The target is an SprT-like domain-containing protein from Rhizobium rosettiformans, and the binder is a 112-residue nanobody.

Target sequence: MSETKRKQRKKNADKVRWLDQGWQPVFIGFCPSQKAWDREMKRLGITPPEPYPTTAGRMTTFDYKGSKTVCLVTIQDGCEKEHSLSEIIGLIVHEAMHVWQRILLDIGEHDGASMELEAYAMQQIVMMLMNAFEETRGLPKA

Starting nanobody: EVQLVESGGGLVQAGGSLRLSCVASGITLEGSMLAWYRQPPGNERDWVATIYETSALYADSVKGRFTVSRDNAKNTLYLQMNSLEPEDTATYYCWDTKASIWGQGTLVTVSS

Computed backbone of the complex, before any changes:
Amino acid sequence: MSETKRKQRKKNADKVRWLDQGWQPVFIGFCPSQKAWDREMKRLGITPPEPYPTTAGRMTTFDYKGSKTVCLVTIQDGCEKEHSLSEIIGLIVHEAMHVWQRILLDIGEHDGASMELEAYAMQQIVMMLMNAFEETRGLPKA
Amino acid sequence: EVQLVESGGGLVQAGGSLRLSCVASGITLEGSMLAWYRQPPGNERDWVATIYETSALYADSVKGRFTVSRDNAKNTLYLQMNSLEPEDTATYYCWDTKASIWGQGTLVTVSS
Repeated sequence: MSETKRKQRKKNADKVRWLDQGWQPVFIGFCPSQKAWDREMKRLGITPPEPYPTTAGRMTTFDYKGSKTVCLVTIQDGCEKEHSLSEIIGLIVHEAMHVWQRILLDIGEHDGASMELEAYAMQQIVMMLMNAFEETRGLPKA
Repeated sequence: EVQLVESGGGLVQAGGSLRLSCVASGITLEGSMLAWYRQPPGNERDWVATIYETSALYADSVKGRFTVSRDNAKNTLYLQMNSLEPEDTATYYCWDTKASIWGQGTLVTVSS
């Protein structure tokens, strides 16, 4: 990986990466670092600020201006050094499911969506979160 | 070039019906997850409905009144709006997740 790509990745990790290519009626973001988390808590006006999660993966929700849910996904700092690619993917799939569950709650679908719609919605969320992870944290070697 | 063009909007009396169309060019809508949004005057864009193949999800405010569908042969997404209410007044947009693009919108005005 070139020095230019490494510097861009660090710059990308200074803020939340929003998933703006989906249809979902919530805001979905990947928060790659403590710095990005602190910046977002300030932007959302969260007082006192929610502590940056220390778990391996987490999906945290916030209200945005009383009308829309913000779903922030975090993966533990340094996780790339201690986990395989498949383990990181597993964490992201887990948190994507929590995002999907919150979407269903917000739109009043208590029994879930059709099987095919749900499968493709999950595929979209997982792909976008994996891209955001790669752009900010990189991928571990296989 | 990929474009989405909404049409079918207009002025309608409360209780009336309209059918909106969204015609795609430069991309095939078949296999895409597609959505309708609306933006009321002076407000944020709100989600209305999403369709994949024949399965759909609807916002609570439109359930039972609106139906989303598509015609793959015409590369067109539809929104059938029945029992329209003044609060349905908005510019309606279609969205294709595969291309990640919006249309230009079509204005619906519901008078009382």

All structures and binding effects here are computed predictions, not measurements. Residues are numbered sequentially along each chain, not by an antibody scheme.

The starting design gathers Met33, Tyr37, Trp47, Thr50, Leu57 and Thr97 around the target's loop residue Trp23. Binder Tyr52 lies against a target helix at Glu116, Leu117 and Tyr120, and binder Trp95 rests on target Gly22. Binder Ser55 hydrogen-bonds to target Ser114, and binder Lys63 forms a salt bridge with target Glu109. Mutations are made on the best design so far, called the parent.

## Design 1: S55G/W95E

S55G/W95E is predicted to be very harmful. The pair removes the hydrogen bond to target Ser114 and replaces the ring on target Gly22 with a carboxylate. No reliable pose emerges, and the two effects cannot be separated here.

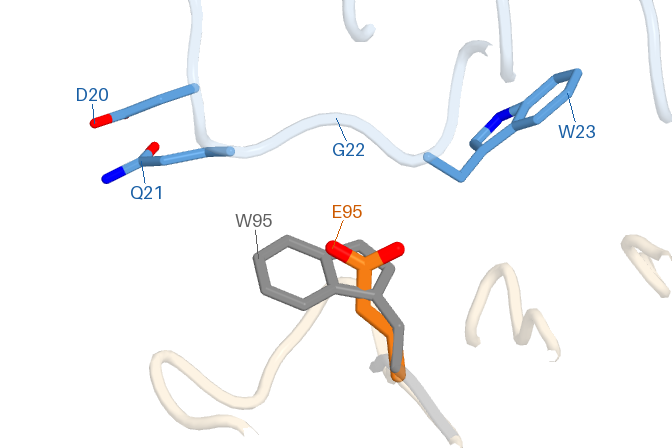
W95E laid onto the parent's pose near target Gly22 and Trp23, with the old side chain gray, the new one orange and target residues blue. Dashes in these pictures mark polar contacts in a single prediction; the text counts only contacts that most of the models share.

## Design 2: M33I

M33I ranks lower. In the parent, this CDR1 methionine reaches target Trp23, Leu117, Tyr120 and Ala121. The mutant has no dependable pose, perhaps because shorter, branched isoleucine cannot thread between the target's loop and helix.

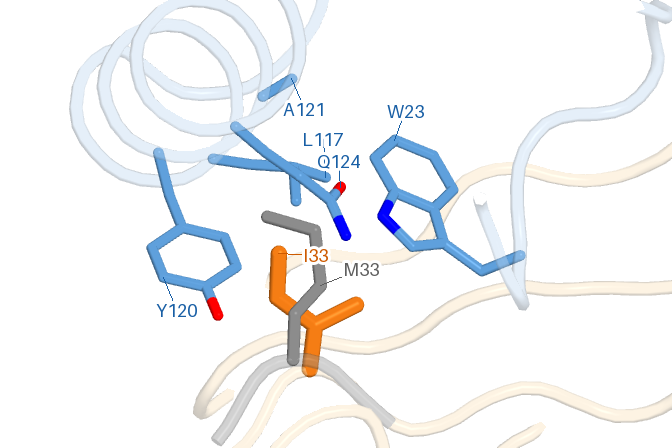
M33I with target Trp23, Leu117, Tyr120 and Ala121.

## Design 3: S100H

With S100H, predicted binding is essentially unchanged. The CDR3 serine only grazes target Gln21, and histidine finds no lasting contact. Binder Tyr37 gains a hydrogen bond to the backbone of target Gln24, without evident benefit.

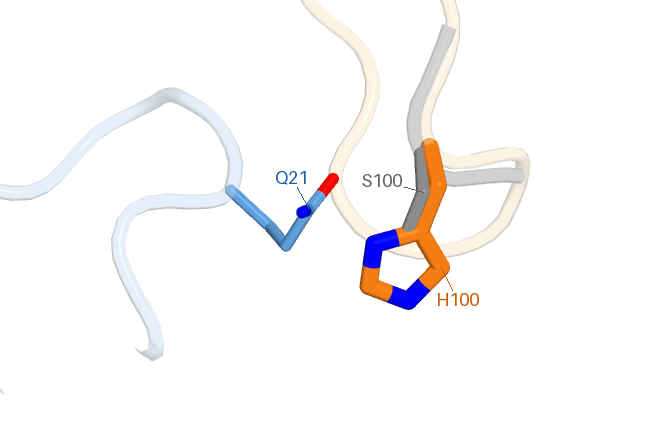
S100H beside target Gln21.

## Design 4: S100L

S100L is predicted to be harmless but no help. Leucine does settle against target Gln21, yet nonpolar contact with this polar residue seems to be worth little.

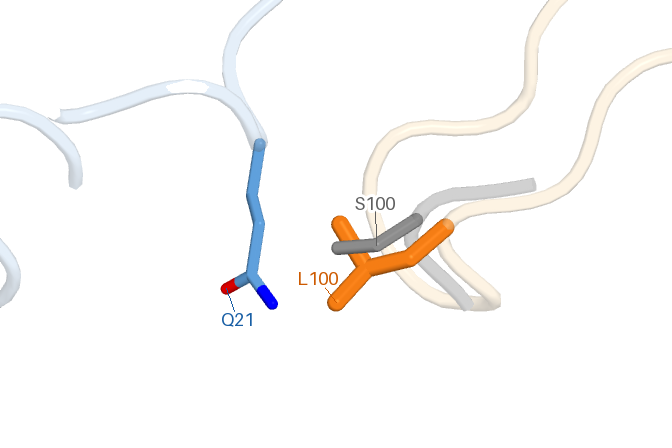
S100L beside target Gln21.

## Design 5: T50V

T50V is expected to help, and this design becomes the parent. Both residues at this CDR2 position contact target Trp23. Valine keeps threonine's shape but swaps its hydroxyl for a methyl, probably a better partner for the indole ring.

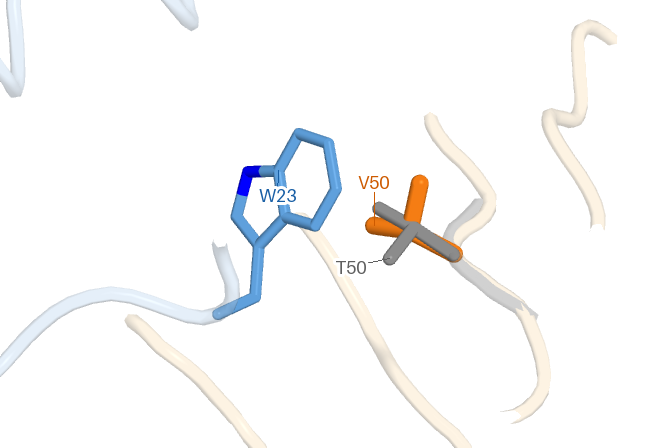
T50V beside target Trp23.

## Design 6: S55G/T97Q

S55G/T97Q ranks higher, and both mutations are carried forward with T50V. Gly55 gives up the hydrogen bond to target Ser114. In CDR3, Thr97 only brushes target Trp23 and Gln124 in the parent, whereas the longer Gln97 hydrogen-bonds to Gln124. Binder Leu57 regains contact with Trp23, and binder Glu53 comes up against target Glu116 despite their like charges.

Neither mutation can be credited alone, but tolerance of glycine here points to W95E as the likelier problem in design 1.

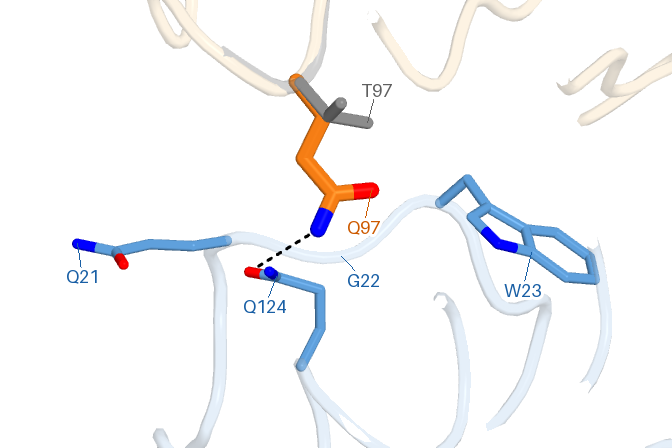
T97Q with target Trp23 and Gln124.

## Design 7: Y52I

Y52I sharply reduces predicted binding. Isoleucine touches the same target residues as tyrosine, Glu116, Leu117 and Tyr120, but binder Met33 loses target Leu117 and Ala121. The broad ring may be needed to seat the surrounding residues against the helix.

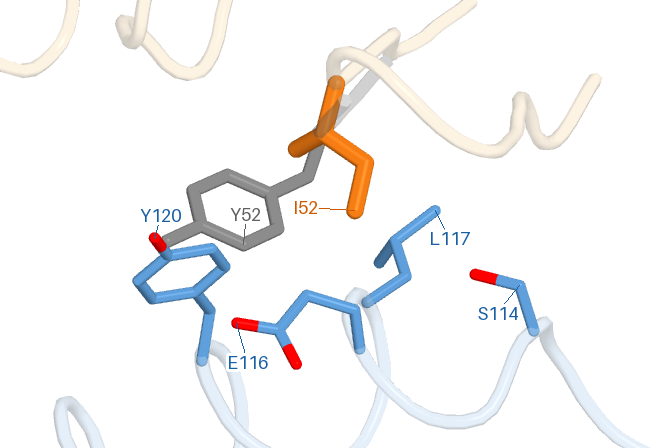
Y52I with target Glu116, Leu117 and Tyr120.

## Design 8: Y58S/W95D

Y58S/W95D ranks far lower, and its pose is uncertain. In the parent, Tyr58 just skims target Ile107, while Trp95 covers target Gln21, Gly22 and Trp23. Trading that cover for a small acid is the more plausible cause, though Y58S may contribute.

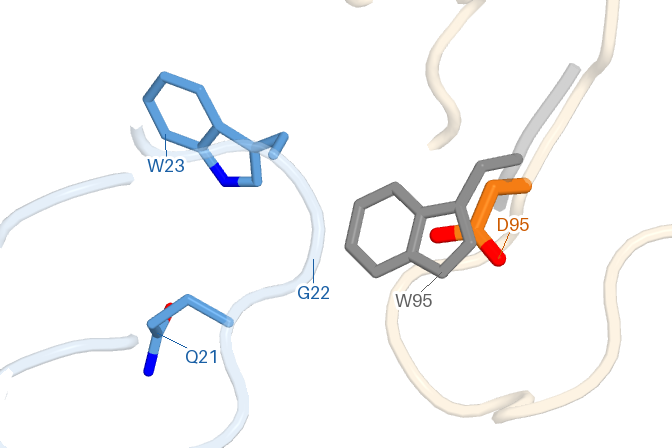
W95D with target Gln21, Gly22 and Trp23.

## Design 9: A35L

A35L is expected to hurt badly. Alanine scarcely reaches target Trp23, and leucine presses against it. Binder Tyr37 gains a hydrogen bond to the backbone of target Gly22, but binder Met33 loses target Leu117 and Ala121, and binder Lys63 loses its bond to the backbone of target Gly108. The added bulk probably shifts the whole fit.

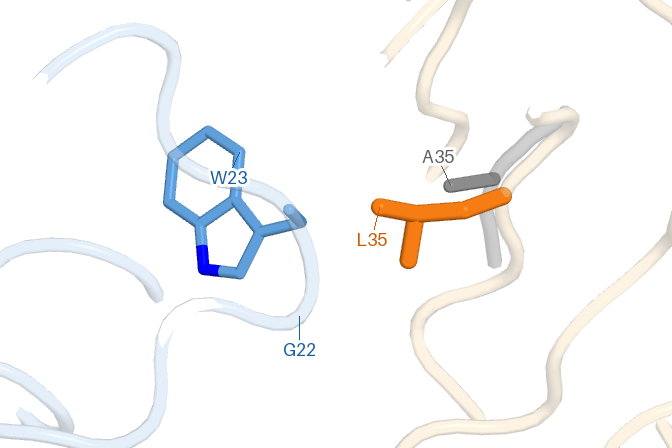
A35L with target Gly22 and Trp23.

## Design 10: E53H

E53H ranks level with the parent. Histidine keeps the contact with target Glu116 and removes the pairing of two negative charges, which suggests that this repulsion costs little.

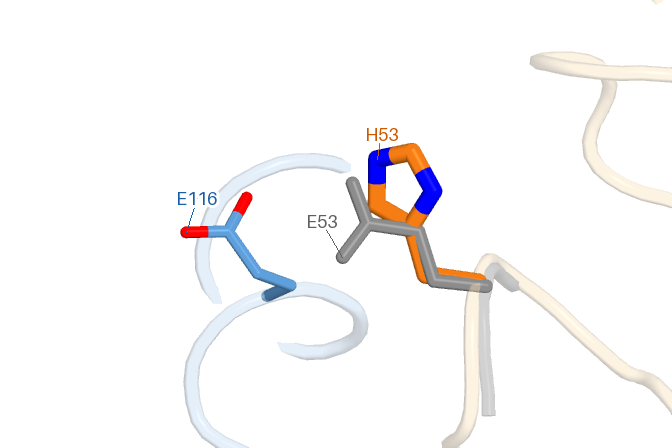
E53H beside target Glu116.

## Design 11: L57Y

Predicted binding falls steeply with L57Y. The CDR2 leucine nestles among target Trp23, Ile107, Glu109, Ala113 and Leu117. Tyrosine yields no trustworthy pose and is probably too large for this mostly nonpolar hollow.

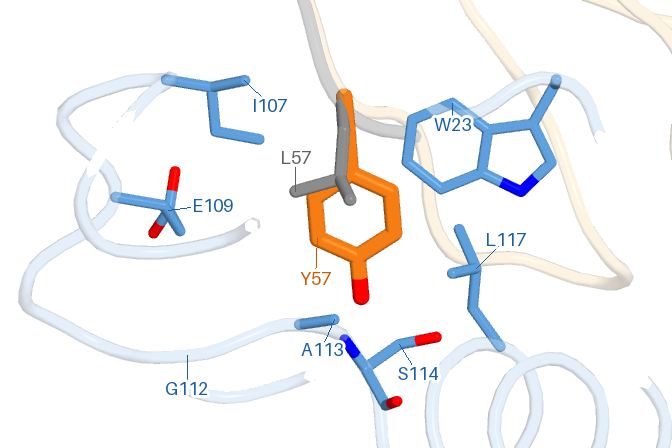
L57Y laid onto the parent's pose among target Trp23, Ile107, Glu109, Ala113 and Leu117.

## Design 12: A35P

A35P is predicted to be severely harmful, leaving the pose unresolved. Losing alanine's faint contact with target Trp23 hardly explains this. Proline lacks a backbone NH and may distort the binder's strand beneath the interface.

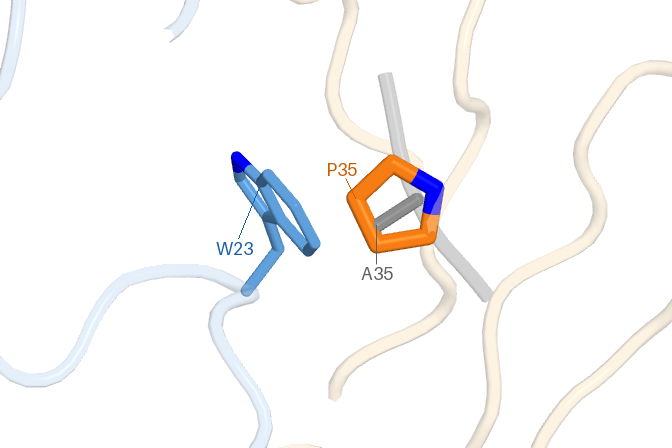
A35P beside target Trp23.

## Design 13: V50M/Y52V

V50M/Y52V ranks well below the parent and finds no convincing pose. Methionine may crowd target Trp23, while valine offers less surface than tyrosine to target Glu116, Leu117 and Tyr120. Either could be responsible.

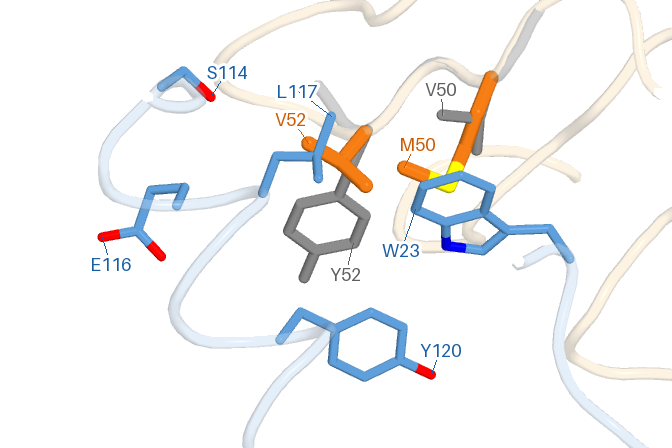
V50M/Y52V laid onto the parent's pose with target Trp23, Glu116, Leu117 and Tyr120.

## Design 14: S100Q

S100Q improves predicted binding and joins the parent. Serine has no persistent target contact by now, whereas glutamine lies against target Gln21 and hydrogen-bonds to its backbone. Binder Gln97 also switches its hydrogen bond from target Gln124 to the backbone of Trp23. Histidine and leucine, tried on an earlier parent, make no bond to Gln21, so the amide's reach and polarity probably matter.

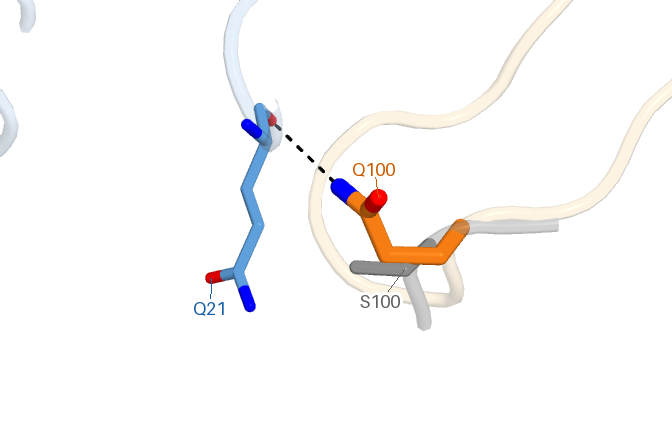
S100Q beside target Gln21.

## Design 15: Y52K

Y52K is expected to hurt greatly. The ring lying on target Glu116, Leu117 and Tyr120 becomes a flexible, charged chain, and no credible pose remains. Any attraction to Glu116 apparently cannot replace the ring's packing.

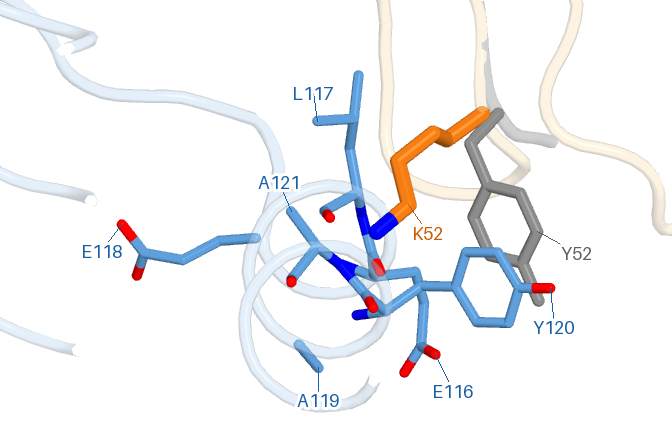
Y52K laid onto the parent's pose near target Glu116, Leu117 and Tyr120.

## Design 16: G55Y

G55Y lowers predicted binding. Glycine only skirts target Ser114 and Leu117, while tyrosine rests on both and on Glu116. Binder Met33, however, loses Leu117, so bulk in this CDR2 turn may disturb the more central packing.

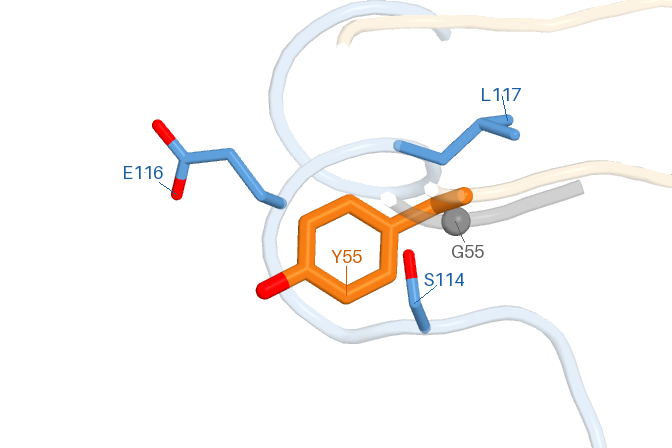
G55Y with target Ser114, Glu116 and Leu117.

## Design 17: Y52N

Y52N is predicted to be harmful. Asparagine keeps only Leu117 of tyrosine's target partners, binder Met33 loses target Tyr120, and binder Glu53 leaves target Glu116. Binder Thr54 gains contact with Glu116 and a hydrogen bond to target Ser114. That may be why the drop is milder than with isoleucine or lysine.

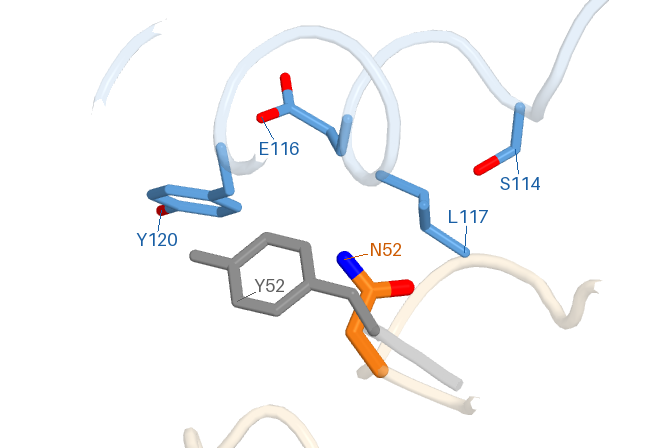
Y52N with target Ser114, Glu116, Leu117 and Tyr120.

## The final design

The best is design 14, carrying T50V/S55G/T97Q/S100Q. It ranks far above the start, and its interface is predicted with confidence.

Final nanobody: EVQLVESGGGLVQAGGSLRLSCVASGITLEGSMLAWYRQPPGNERDWVAVIYETGALYADSVKGRFTVSRDNAKNTLYLQMNSLEPEDTATYYCWDQKAQIWGQGTLVTVSS

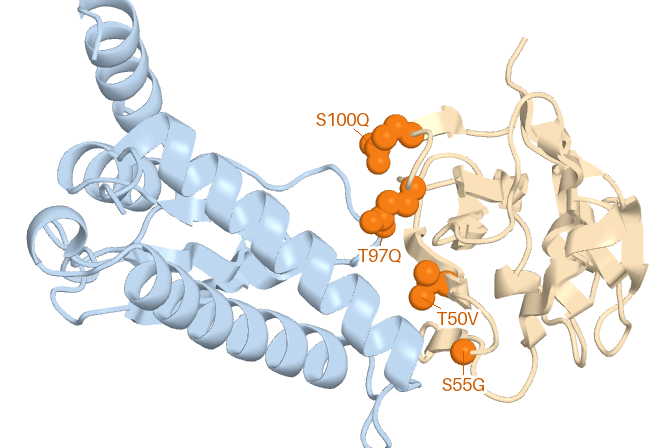
The final complex, with the target pale blue, the binder pale orange and side chains that differ from the start as orange spheres.

## What this target wants

The predictions favor a close-fitting, nonpolar cradle for target Trp23, built from binder Met33, Trp47, Val50, Leu57 and Trp95, with room left by the small Ala35. Against the target helix carrying Leu117 and Tyr120, they favor flexible methionine at binder position 33 and tyrosine at 52, where every replacement tried ranks lower.

Around this core, the favored polar side chains reach the target's backbone: binder Tyr37 and Gln97 bond to Trp23, and Gln100 to Gln21. Binder Lys63 bonds to the backbone of target Ile107 and Gly108 and pairs with Glu109, though neither it, Tyr37 nor Trp47 is tested by mutation. Binder position 53 accepts glutamate or histidine.

On the binder, the predictions argue against extra bulk at 35, 55 or 57, proline at 35, isoleucine at 33, and probably an acid at 95. Added contact is not expected to help when it pulls Met33 away from the target helix.